# Shaping a nanobody against a DUF3800 domain-containing protein

The starting design is a nanobody whose three binding loops, CDR1 to CDR3, rest on a mostly helical patch of a DUF3800 domain-containing protein from Rhizobiaceae.

Target: MSSNYPAYVLGYHGCDKAVGMAALTGASPLLPSEKAYDWLGSGIYFWENDPERALEWATLKAESGAYKEPFVLGAIIDLGNCLDLITRKYVPLIQTSYRMLKSQIEATGGKMPVNSDAKGDKNSDKLVRKLDCAVINYVHEIAKEAALPAFDTVRGLFPEGNEIYDGARFHERTHTQIAVRNDPCIKGFFLPRGETPALTSPVSP

Starting design: QLQLVESGGGLVQAGGSMRLSCAASRNIAAFFMGWHRQAPGKQRELVAKIFVRYPEYADSVKGRFTISRDNTKNTVYLQMNSLKVEDTAVYYCAAYDFIPSPTYWGQGTQVTVSS

Predicted complex (target, then binder):
């Protein structure tokens, strides 16, 4: 049965508090990532239904000095026309786009980008995803050439971390990410619950 | 629905050439389009497929066959050169709706290569 209502999902954006509050209040928008190694290509990134992973990210960035104060911003996302890599529907499109990109780059004497590990990572998570970024960004060019409707979002499952037991195919930090390419698909922002600081009241029994 | 109708088959001598056409009932720009063939007593096999401008070929036909498409005519072609007796088969046009197996098939056209 087809649904006439959009399938909204909850996304969580780990960021600096000033950035998150500006987006929440409407003072400034979230800016898309244009980094060459963000695996779902250009867009505004969210963890789907995973505020804990978003907080871990923001905390790491604050500890490194990149963020002044860690923050998690919630978003209500209409996936719209989603390049959904969790299902098999778009596997042929992705595969063909890879082959076309490879052929084009090699014809000019260039080398394909590679996915690689971050410095010090022993798990081979390939956190630096230059290959995937290039391929996903190229899919949008191929979709345009094929006169397909533009993709509003890209969604993927990222296996991350150690096996949860010896020989497992489950990994301890596996998560789903969404890259939003069409800003109106973000229907609103919210402050996730559970971020209230502990306060002591002066009221004594 | 997408309907596919093949034409251009027939009898040809070995070493000869033949062009197959596949007319589609509507716009094919967003589809993977392909040609499959089935020789008597054998399973149907992929011969060539094309998406946008990227063709792929079975090893047995590389260098001899060329797949192309004309989206303004909703038509896919298979140019077959240097034909061999082993190329004798019913040739089927196919379209893929982004799944591994073809979603739509034509009824086929016979190609017979005589020695």
């Amino acid at each position: 049965m087809s649904s006439n209502y959009p399938a909204y999902v909850l996304g969580y954006h780990g960021c600096d508090k000033a950035v998150g509050m500006a987006a929440l209040t409407g003072a400034s928008p979230l800016l898309p990532s244009e980094k060459a190694y963000d695996w779902l290509g250009s867009g505004i990134y969210f963890w789907e239904n995973d505020p804990e992973r978003a907080l871990e990210w923001a905390t790491l960035k604050a500890e490194s000095g990149a963020y002044k104060e860690p923050f998690v911003l919630g978003a209500i996302i209409d996936l719209g026309n989603c390049l959904d890599l969790i299902t098999r529907k778009y596997v042929p499109l992705i595969q063909t786009s890879y082959r076309m990109l490879k052929s084009q780059i090699e014809a000019t004497g260039g080398k394909m980008p590679v996915n690689s590990d971050a410095k010090g990572d022993k798990n081979s998570d390939k956190l630096v995803r230059k290959l995937d970024c290039a391929v996903i960004n190229y899919v949008h060019e191929i979709a345009k050439e094929a006169a397909l409707p533009a993709f509003d979002t890209v969604r993927g499952l990222f296996p991350e971390g150690n096996e949860i037991y010896d020989g497992a195919r489950f990994h301890e930090r596996t998560h789903t990410q969404i890259a939003v390419r069409n800003d109106p698909c973000i229907k609103g922002f919210f402050l996730p619950r559970g971020e209230t600081p502990a306060l002591t009241s002066p009221v004594s029994p | 629905q997408l309907q596919l109708v093949e034409s251009g088959g027939g009898l040809v001598q070995a070493g000869g050439s033949m062009r197959l056409s596949c007319a589609a009932s509507r716009n094919i720009a967003a589809f993977f389009m392909g040609w499959h063939r089935q020789a008597p007593g054998k399973q149907r096999e992929l011969v060539a497929k094309i998406f946008v401008r990227y063709p792929e070929y079975a090893d047995s036909v590389k260098g001899r066959f060329t797949i192309s498409r004309d989206n303004t005519k909703n038509t896919v072609y298979l140019q077959m050169n240097s034909l061999k007796v082993e190329d004798t088969a019913v040739y089927y046009c196919a379209a893929y709706d982004f799944i591994p197996s073809p979603t739509y098939w034509g009824q086929g056209t016979q190609v017979t290569v005589s020695s």

All structures and effects on binding here are a prediction model's judgments, not measurements. Numbering runs sequentially along each chain, without an antibody scheme, and residues belong to the binder unless marked as the target's.

In CDR2, Phe51 lies against target Leu93, Thr96, Ile142 and Ala146, while Arg53 and Glu56 form salt bridges with target Glu145 and Arg99, respectively. Phe32 in CDR1 covers target Pro92 and Thr96, and Phe98 in CDR3 meets target Lys89, Leu93 and Leu148. This design is the first running best.

## Trial 1: serine in place of Ala30, leucine in place of Tyr54

What comes of adding a hydroxyl and removing a ring?

Prediction: The variant ranks better and becomes the running best. Ser30 gains a backbone-to-backbone hydrogen bond with target Ala146. Leu54 keeps tyrosine's contacts with target Thr96, Arg99 and Met100, so the ring seems dispensable.

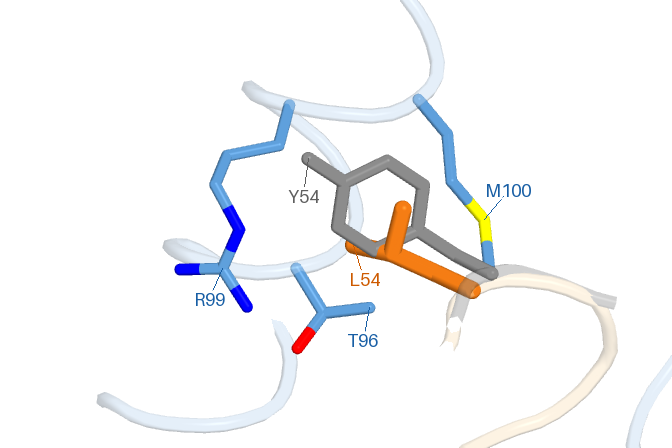
Leucine (orange) in place of Tyr54 (gray), with target Thr96, Arg99 and Met100 (blue). Here and below, any dashes link polar atoms that lie close in one sampled model; only those that persist from model to model count as bonds in the text.

## Trial 2: isoleucine in place of Leu54, leucine in place of Phe98

Are these hydrophobic side chains interchangeable?

Prediction: The pair ranks far worse and is dropped. No reliable binding mode emerges. Leucine may cover target Leu93 and Leu148 less fully than Phe98, or isoleucine's branching may disturb CDR2.

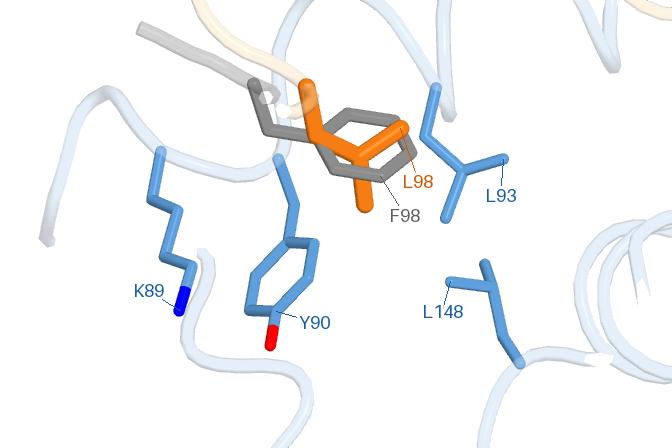
Leucine in place of Phe98, near target Leu93 and Leu148.

## Trial 3: isoleucine in place of Ala29, leucine in place of Val52

How does extra bulk fare around target Ala146?

Prediction: It outperforms the running best in silico, and both swaps stay. Ile29 settles against target Ala146, which alanine only grazed, and Leu52 keeps valine's partners. Phe51 regains a contact with target Ile142 lost in trial 1. Snugger packing may outweigh the loss of Ser30's hydrogen bond.

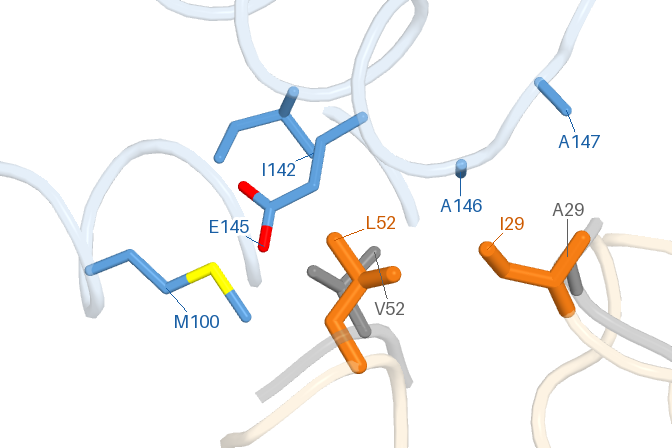
Leucine in place of Val52 and isoleucine in place of Ala29, near target Met100 and Ala146.

## Trial 4: proline in place of Ile29, tryptophan in place of Leu52, lysine in place of Arg53

What follows from a stiffer backbone, a large ring and a different cation?

Prediction: The design ranks far worse and is discarded. Its placement is uncertain. Tryptophan might crowd target Met100 and Ala146, and lysine might pair less well with target Glu145.

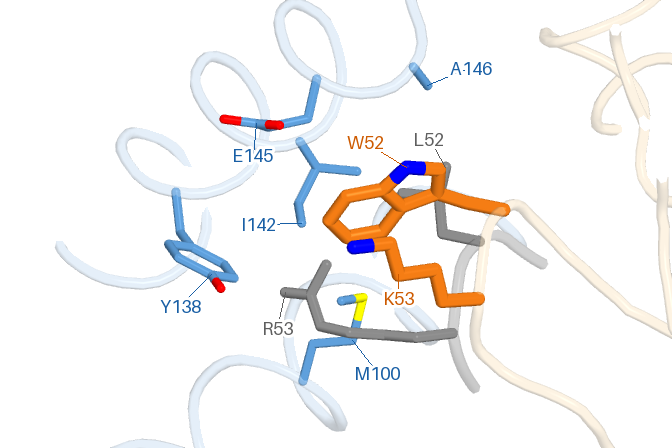
Tryptophan in place of Leu52 and lysine in place of Arg53, near target Met100 and Glu145.

## Trial 5: glutamate in place of Phe32, threonine in place of Ser101

What happens when a CDR1 aromatic becomes an acid?

Prediction: This combination underperforms heavily in silico and is set aside. It cannot be placed confidently. Ser101 had no stable contact, so uncovering target Pro92 and Thr96, where Phe32 sat, is the likelier cause.

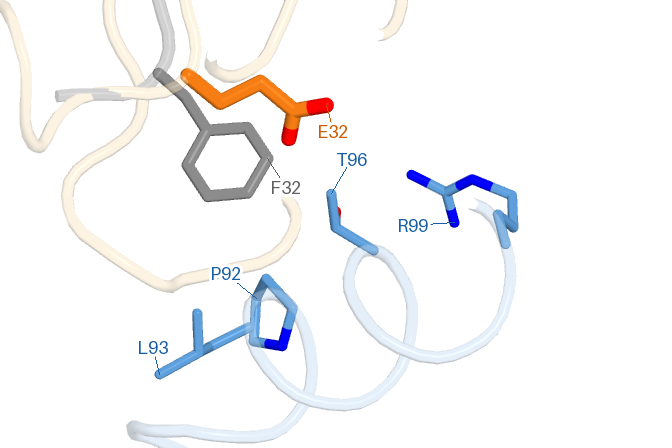
Glutamate in place of Phe32, near target Pro92 and Thr96.

## Trial 6: histidine in place of Phe51, tyrosine in place of Phe98

How do more polar rings suit the interface?

Prediction: They rank far worse, and neither stays. No dependable complex results. Both phenylalanines touched target Leu93 and other nonpolar residues, where burying polar atoms is probably costly.

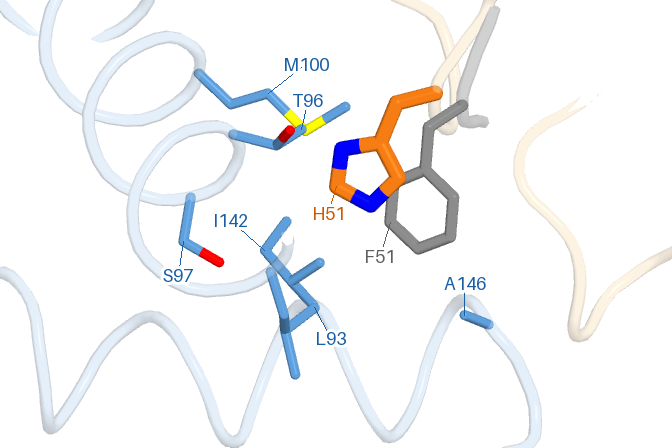
Histidine in place of Phe51, overlaid on the earlier design's pose, near target Leu93 and Ile142.

## Trial 7: phenylalanine in place of Ile29, alanine in place of Ser30, valine in place of Leu52

What does a new ring do alongside two restored starting residues?

Prediction: The variant ranks far worse and is dropped. Its docking is unresolved. Ala30 and Val52 were tolerated earlier, so suspicion falls on Phe29, perhaps too bulky beside target Ala146.

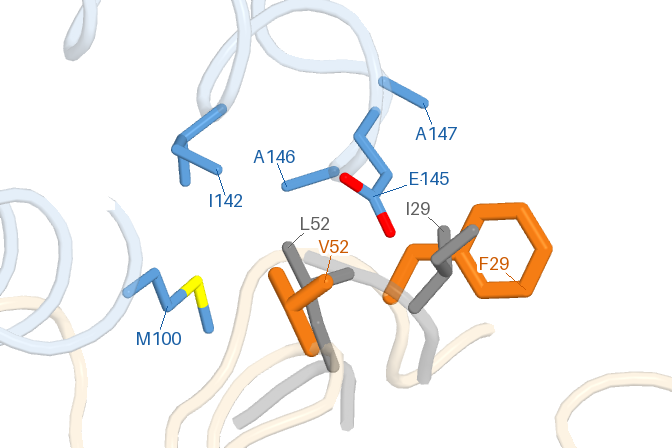
Valine in place of Leu52 and phenylalanine in place of Ile29, near target Glu145 and Ala146.

## Trial 8: leucine in place of Ile29, lysine in place of Leu52, isoleucine in place of Phe98

How do two reshaped hydrophobes and a new charge fare?

Prediction: They underperform sharply in silico, leaving the running best unchanged. No trustworthy pose shows why. Lysine beside target Met100 and the missing ring over target Leu93 are both plausible costs.

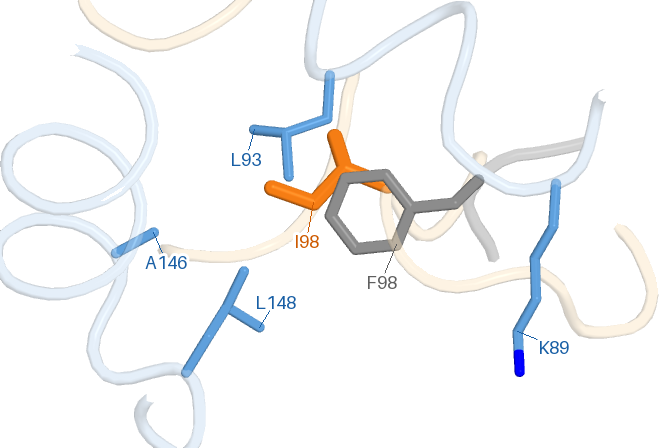
Isoleucine in place of Phe98, near target Leu93 and Leu148.

## Trial 9: glutamate in place of Phe32, phenylalanine in place of Tyr96, glutamate in place of Pro100

How does Glu32 fare with these CDR3 swaps?

Prediction: The trio ranks better and is carried forward. Glu32 only brushes the target, but Phe96 now rests on target Pro92, whereas Tyr96 had no stable contact. That handover may explain the contrast with trial 5. Glu100 makes no lasting contact. Elsewhere, Arg53 gains a hydrogen bond to target Tyr138, Phe51 trades target Leu93 for Met100, and Lys49 nears the like-charged target Arg99.

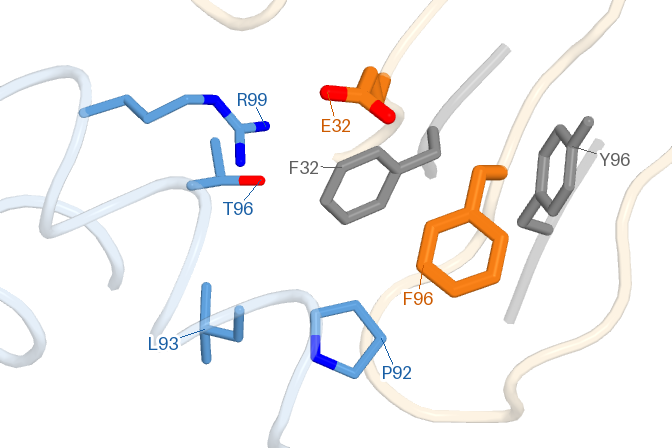
Glutamate in place of Phe32 and phenylalanine in place of Tyr96, near target Pro92 and Thr96.

## Trial 10: aspartate in place of Glu56, asparagine in place of Phe96, tyrosine in place of Phe98

What do a shorter acid and a more polar CDR3 bring?

Prediction: The result ranks far worse and is rejected. Asp56 keeps the salt bridge to target Arg99 but not the packing, and Tyr98 adds a hydrogen bond to target Thr96. However, Asn96 leaves target Pro92, and Ile99 loses its backbone hydrogen bond to target Lys89. The losses apparently dominate.

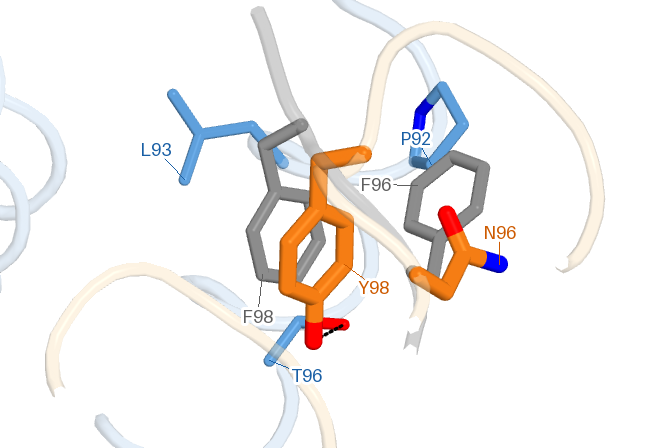
Tyrosine in place of Phe98 and asparagine in place of Phe96, near target Pro92, Leu93 and Thr96.

## Trial 11: tyrosine in place of Glu32, phenylalanine in place of Arg53, valine in place of Leu54

What if two charges become rings and a hydrophobe shrinks?

Prediction: The design underperforms by a wide margin in silico and is discarded. It finds no convincing position. Phenylalanine cannot reproduce Arg53's bonds to target Tyr138 and Glu145, a likely contributor.

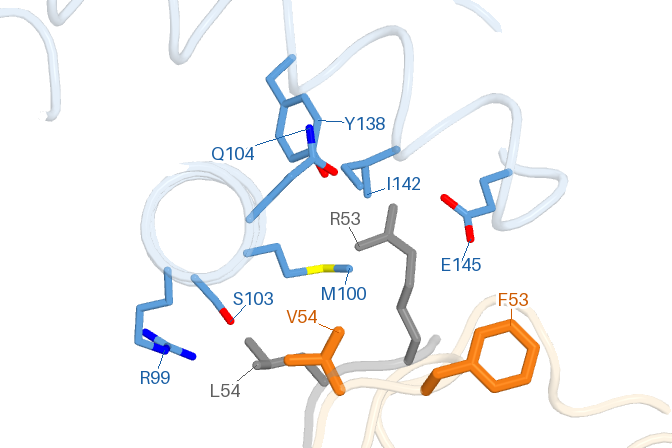
Phenylalanine in place of Arg53 and valine in place of Leu54, overlaid on the earlier design's pose, near target Met100, Tyr138 and Glu145.

## Trial 12: asparagine in place of Arg53, tyrosine in place of Glu56

How do neutral polar groups compare with these charges?

Prediction: They rank worse and are not kept. Asn53 merely skims target Met100, and Tyr56 finds no stable partner. Losing both salt bridges and the hydrogen bond to target Tyr138 probably explains the decline.

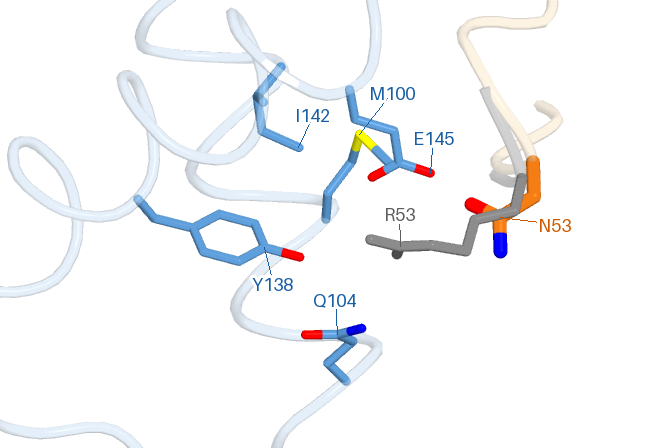
Asparagine in place of Arg53, near target Met100, Tyr138 and Glu145.

## Trial 13: alanine in place of Pro55, serine in place of Asp97, glutamate in place of Pro102

What comes of changing residues outside the contact surface?

Prediction: The variant outperforms the running best in silico and replaces it. None of these positions steadily touches the target, before or after. Ile99 gains a contact with target Pro149, perhaps through altered loop shape, but the contacts explain little else.

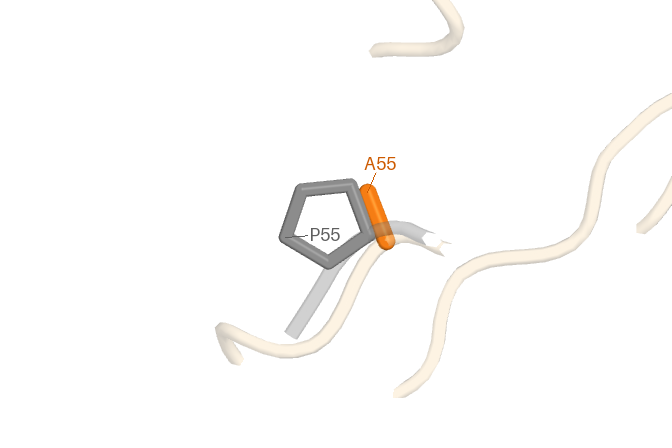
Alanine in place of Pro55, with no target residue close enough to draw.

## Trial 14: aspartate in place of Leu52, tyrosine in place of Phe98, aspartate in place of Ser101

How does the site receive two acids and a hydroxyl?

Prediction: This set ranks far worse and is dropped. No reliable arrangement appears. Asp52 would put a charge against target Met100 and Ile142, where leucine sat, and might repel target Glu145.

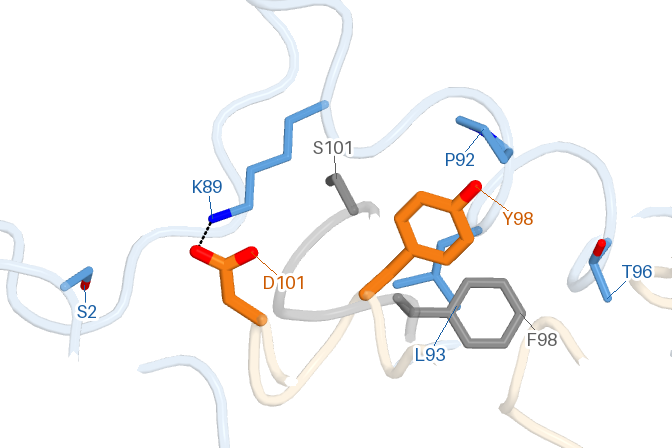
Tyrosine in place of Phe98 and aspartate in place of Ser101, near target Lys89, Leu93 and Thr96.

## Trial 15: tyrosine in place of Leu52, valine in place of Ile99

What happens when one side chain grows and another shrinks?

Prediction: The pair underperforms in silico, so the running best stands. Tyr52 loses target Ile142 and Ala146, Val99 loses target Leu148, and Arg53's salt bridge disappears. The larger ring may displace its CDR2 neighbours.

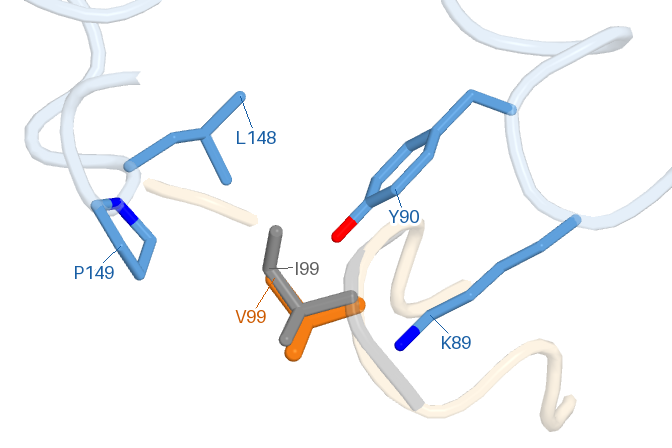
Valine in place of Ile99, near target Lys89, Leu148 and Pro149.

## Trial 16: threonine in place of Ile29, phenylalanine in place of Leu54, methionine in place of Phe96

What is the net effect of a swap in each loop?

Prediction: The design ranks about the same and is not adopted. Thr29 still meets target Ala146, and Phe54 adds target Arg99 and Ser103. Those gains may be offset as Met96 scarcely reaches target Pro92 and Arg53 loses its hydrogen bond to target Tyr138.

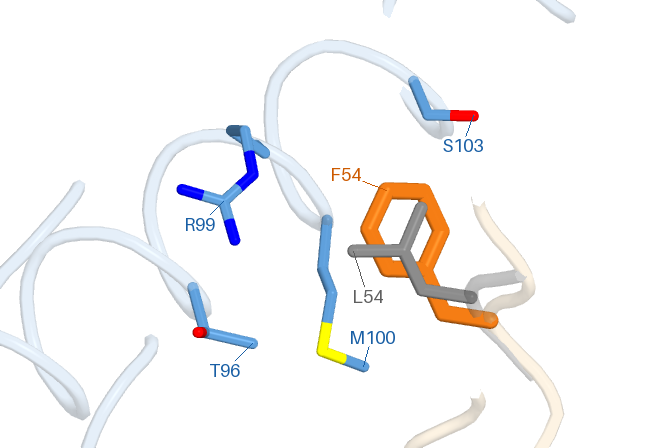
Phenylalanine in place of Leu54, near target Arg99, Met100 and Ser103.

## Trial 17: aspartate in place of Ser97, threonine in place of Ser101

What do a restored acid and an extra methyl do?

Prediction: They rank roughly level with the running best, which stays. Thr101 sits more firmly against target Lys89 without evident benefit. Asp97 makes no stable contact, and the tie hints that Ser97 was not the main gain in trial 13.

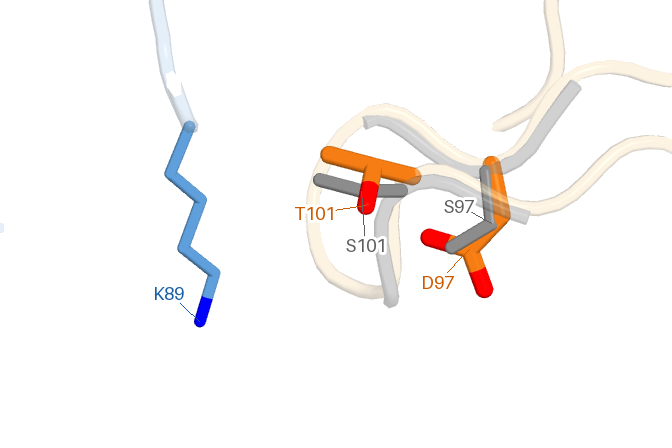
Threonine in place of Ser101 and aspartate in place of Ser97, with target Lys89.

## What this target wants from a binder

The overall best is the design from trial 13, combining the swaps of trials 1, 3, 9 and 13. It ranks far better than the start, and its predicted interface is confident.

Final design: QLQLVESGGGLVQAGGSMRLSCAASRNIISFEMGWHRQAPGKQRELVAKIFLRLAEYADSVKGRFTISRDNTKNTVYLQMNSLKVEDTAVYYCAAFSFIESETYWGQGTQVTVSS

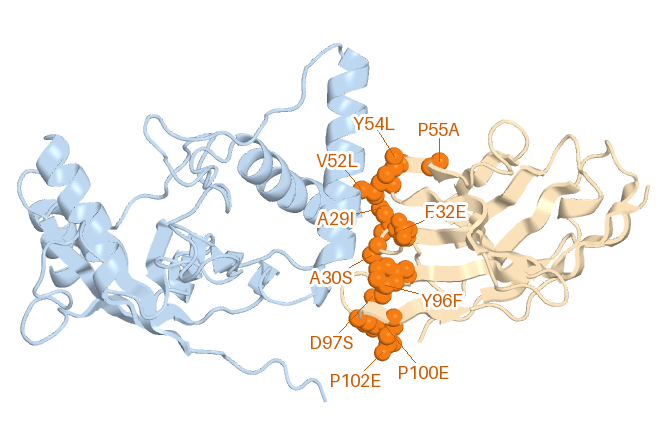
The final complex, with the target pale blue, the binder pale orange and side chains that differ from the start as orange spheres.

Because swaps always came in groups, preferences at single positions are inferences. The predictions favor a hydrophobic CDR2 core, with Phe51 and Leu52 against target Met100, Ile142 and Ala146. Around it they favor complementary charges: Arg53 for target Glu145, and Glu56 for target Arg99.

In CDR3, they favor Phe96 over target Pro92, Phe98 across target Pro92, Leu93 and Thr96, and Ile99 against target Leu148 and Pro149, with a backbone hydrogen bond to target Lys89. Binder position 54 appears to accept leucine or an aromatic, and position 29 isoleucine or threonine.

The predictions disfavor charged or aromatic residues at binder position 52, removing the salt bridges, and leaving target Pro92 uncovered. Every variant that replaces Phe98 ranks far worse, so they favor keeping that plain aromatic ring.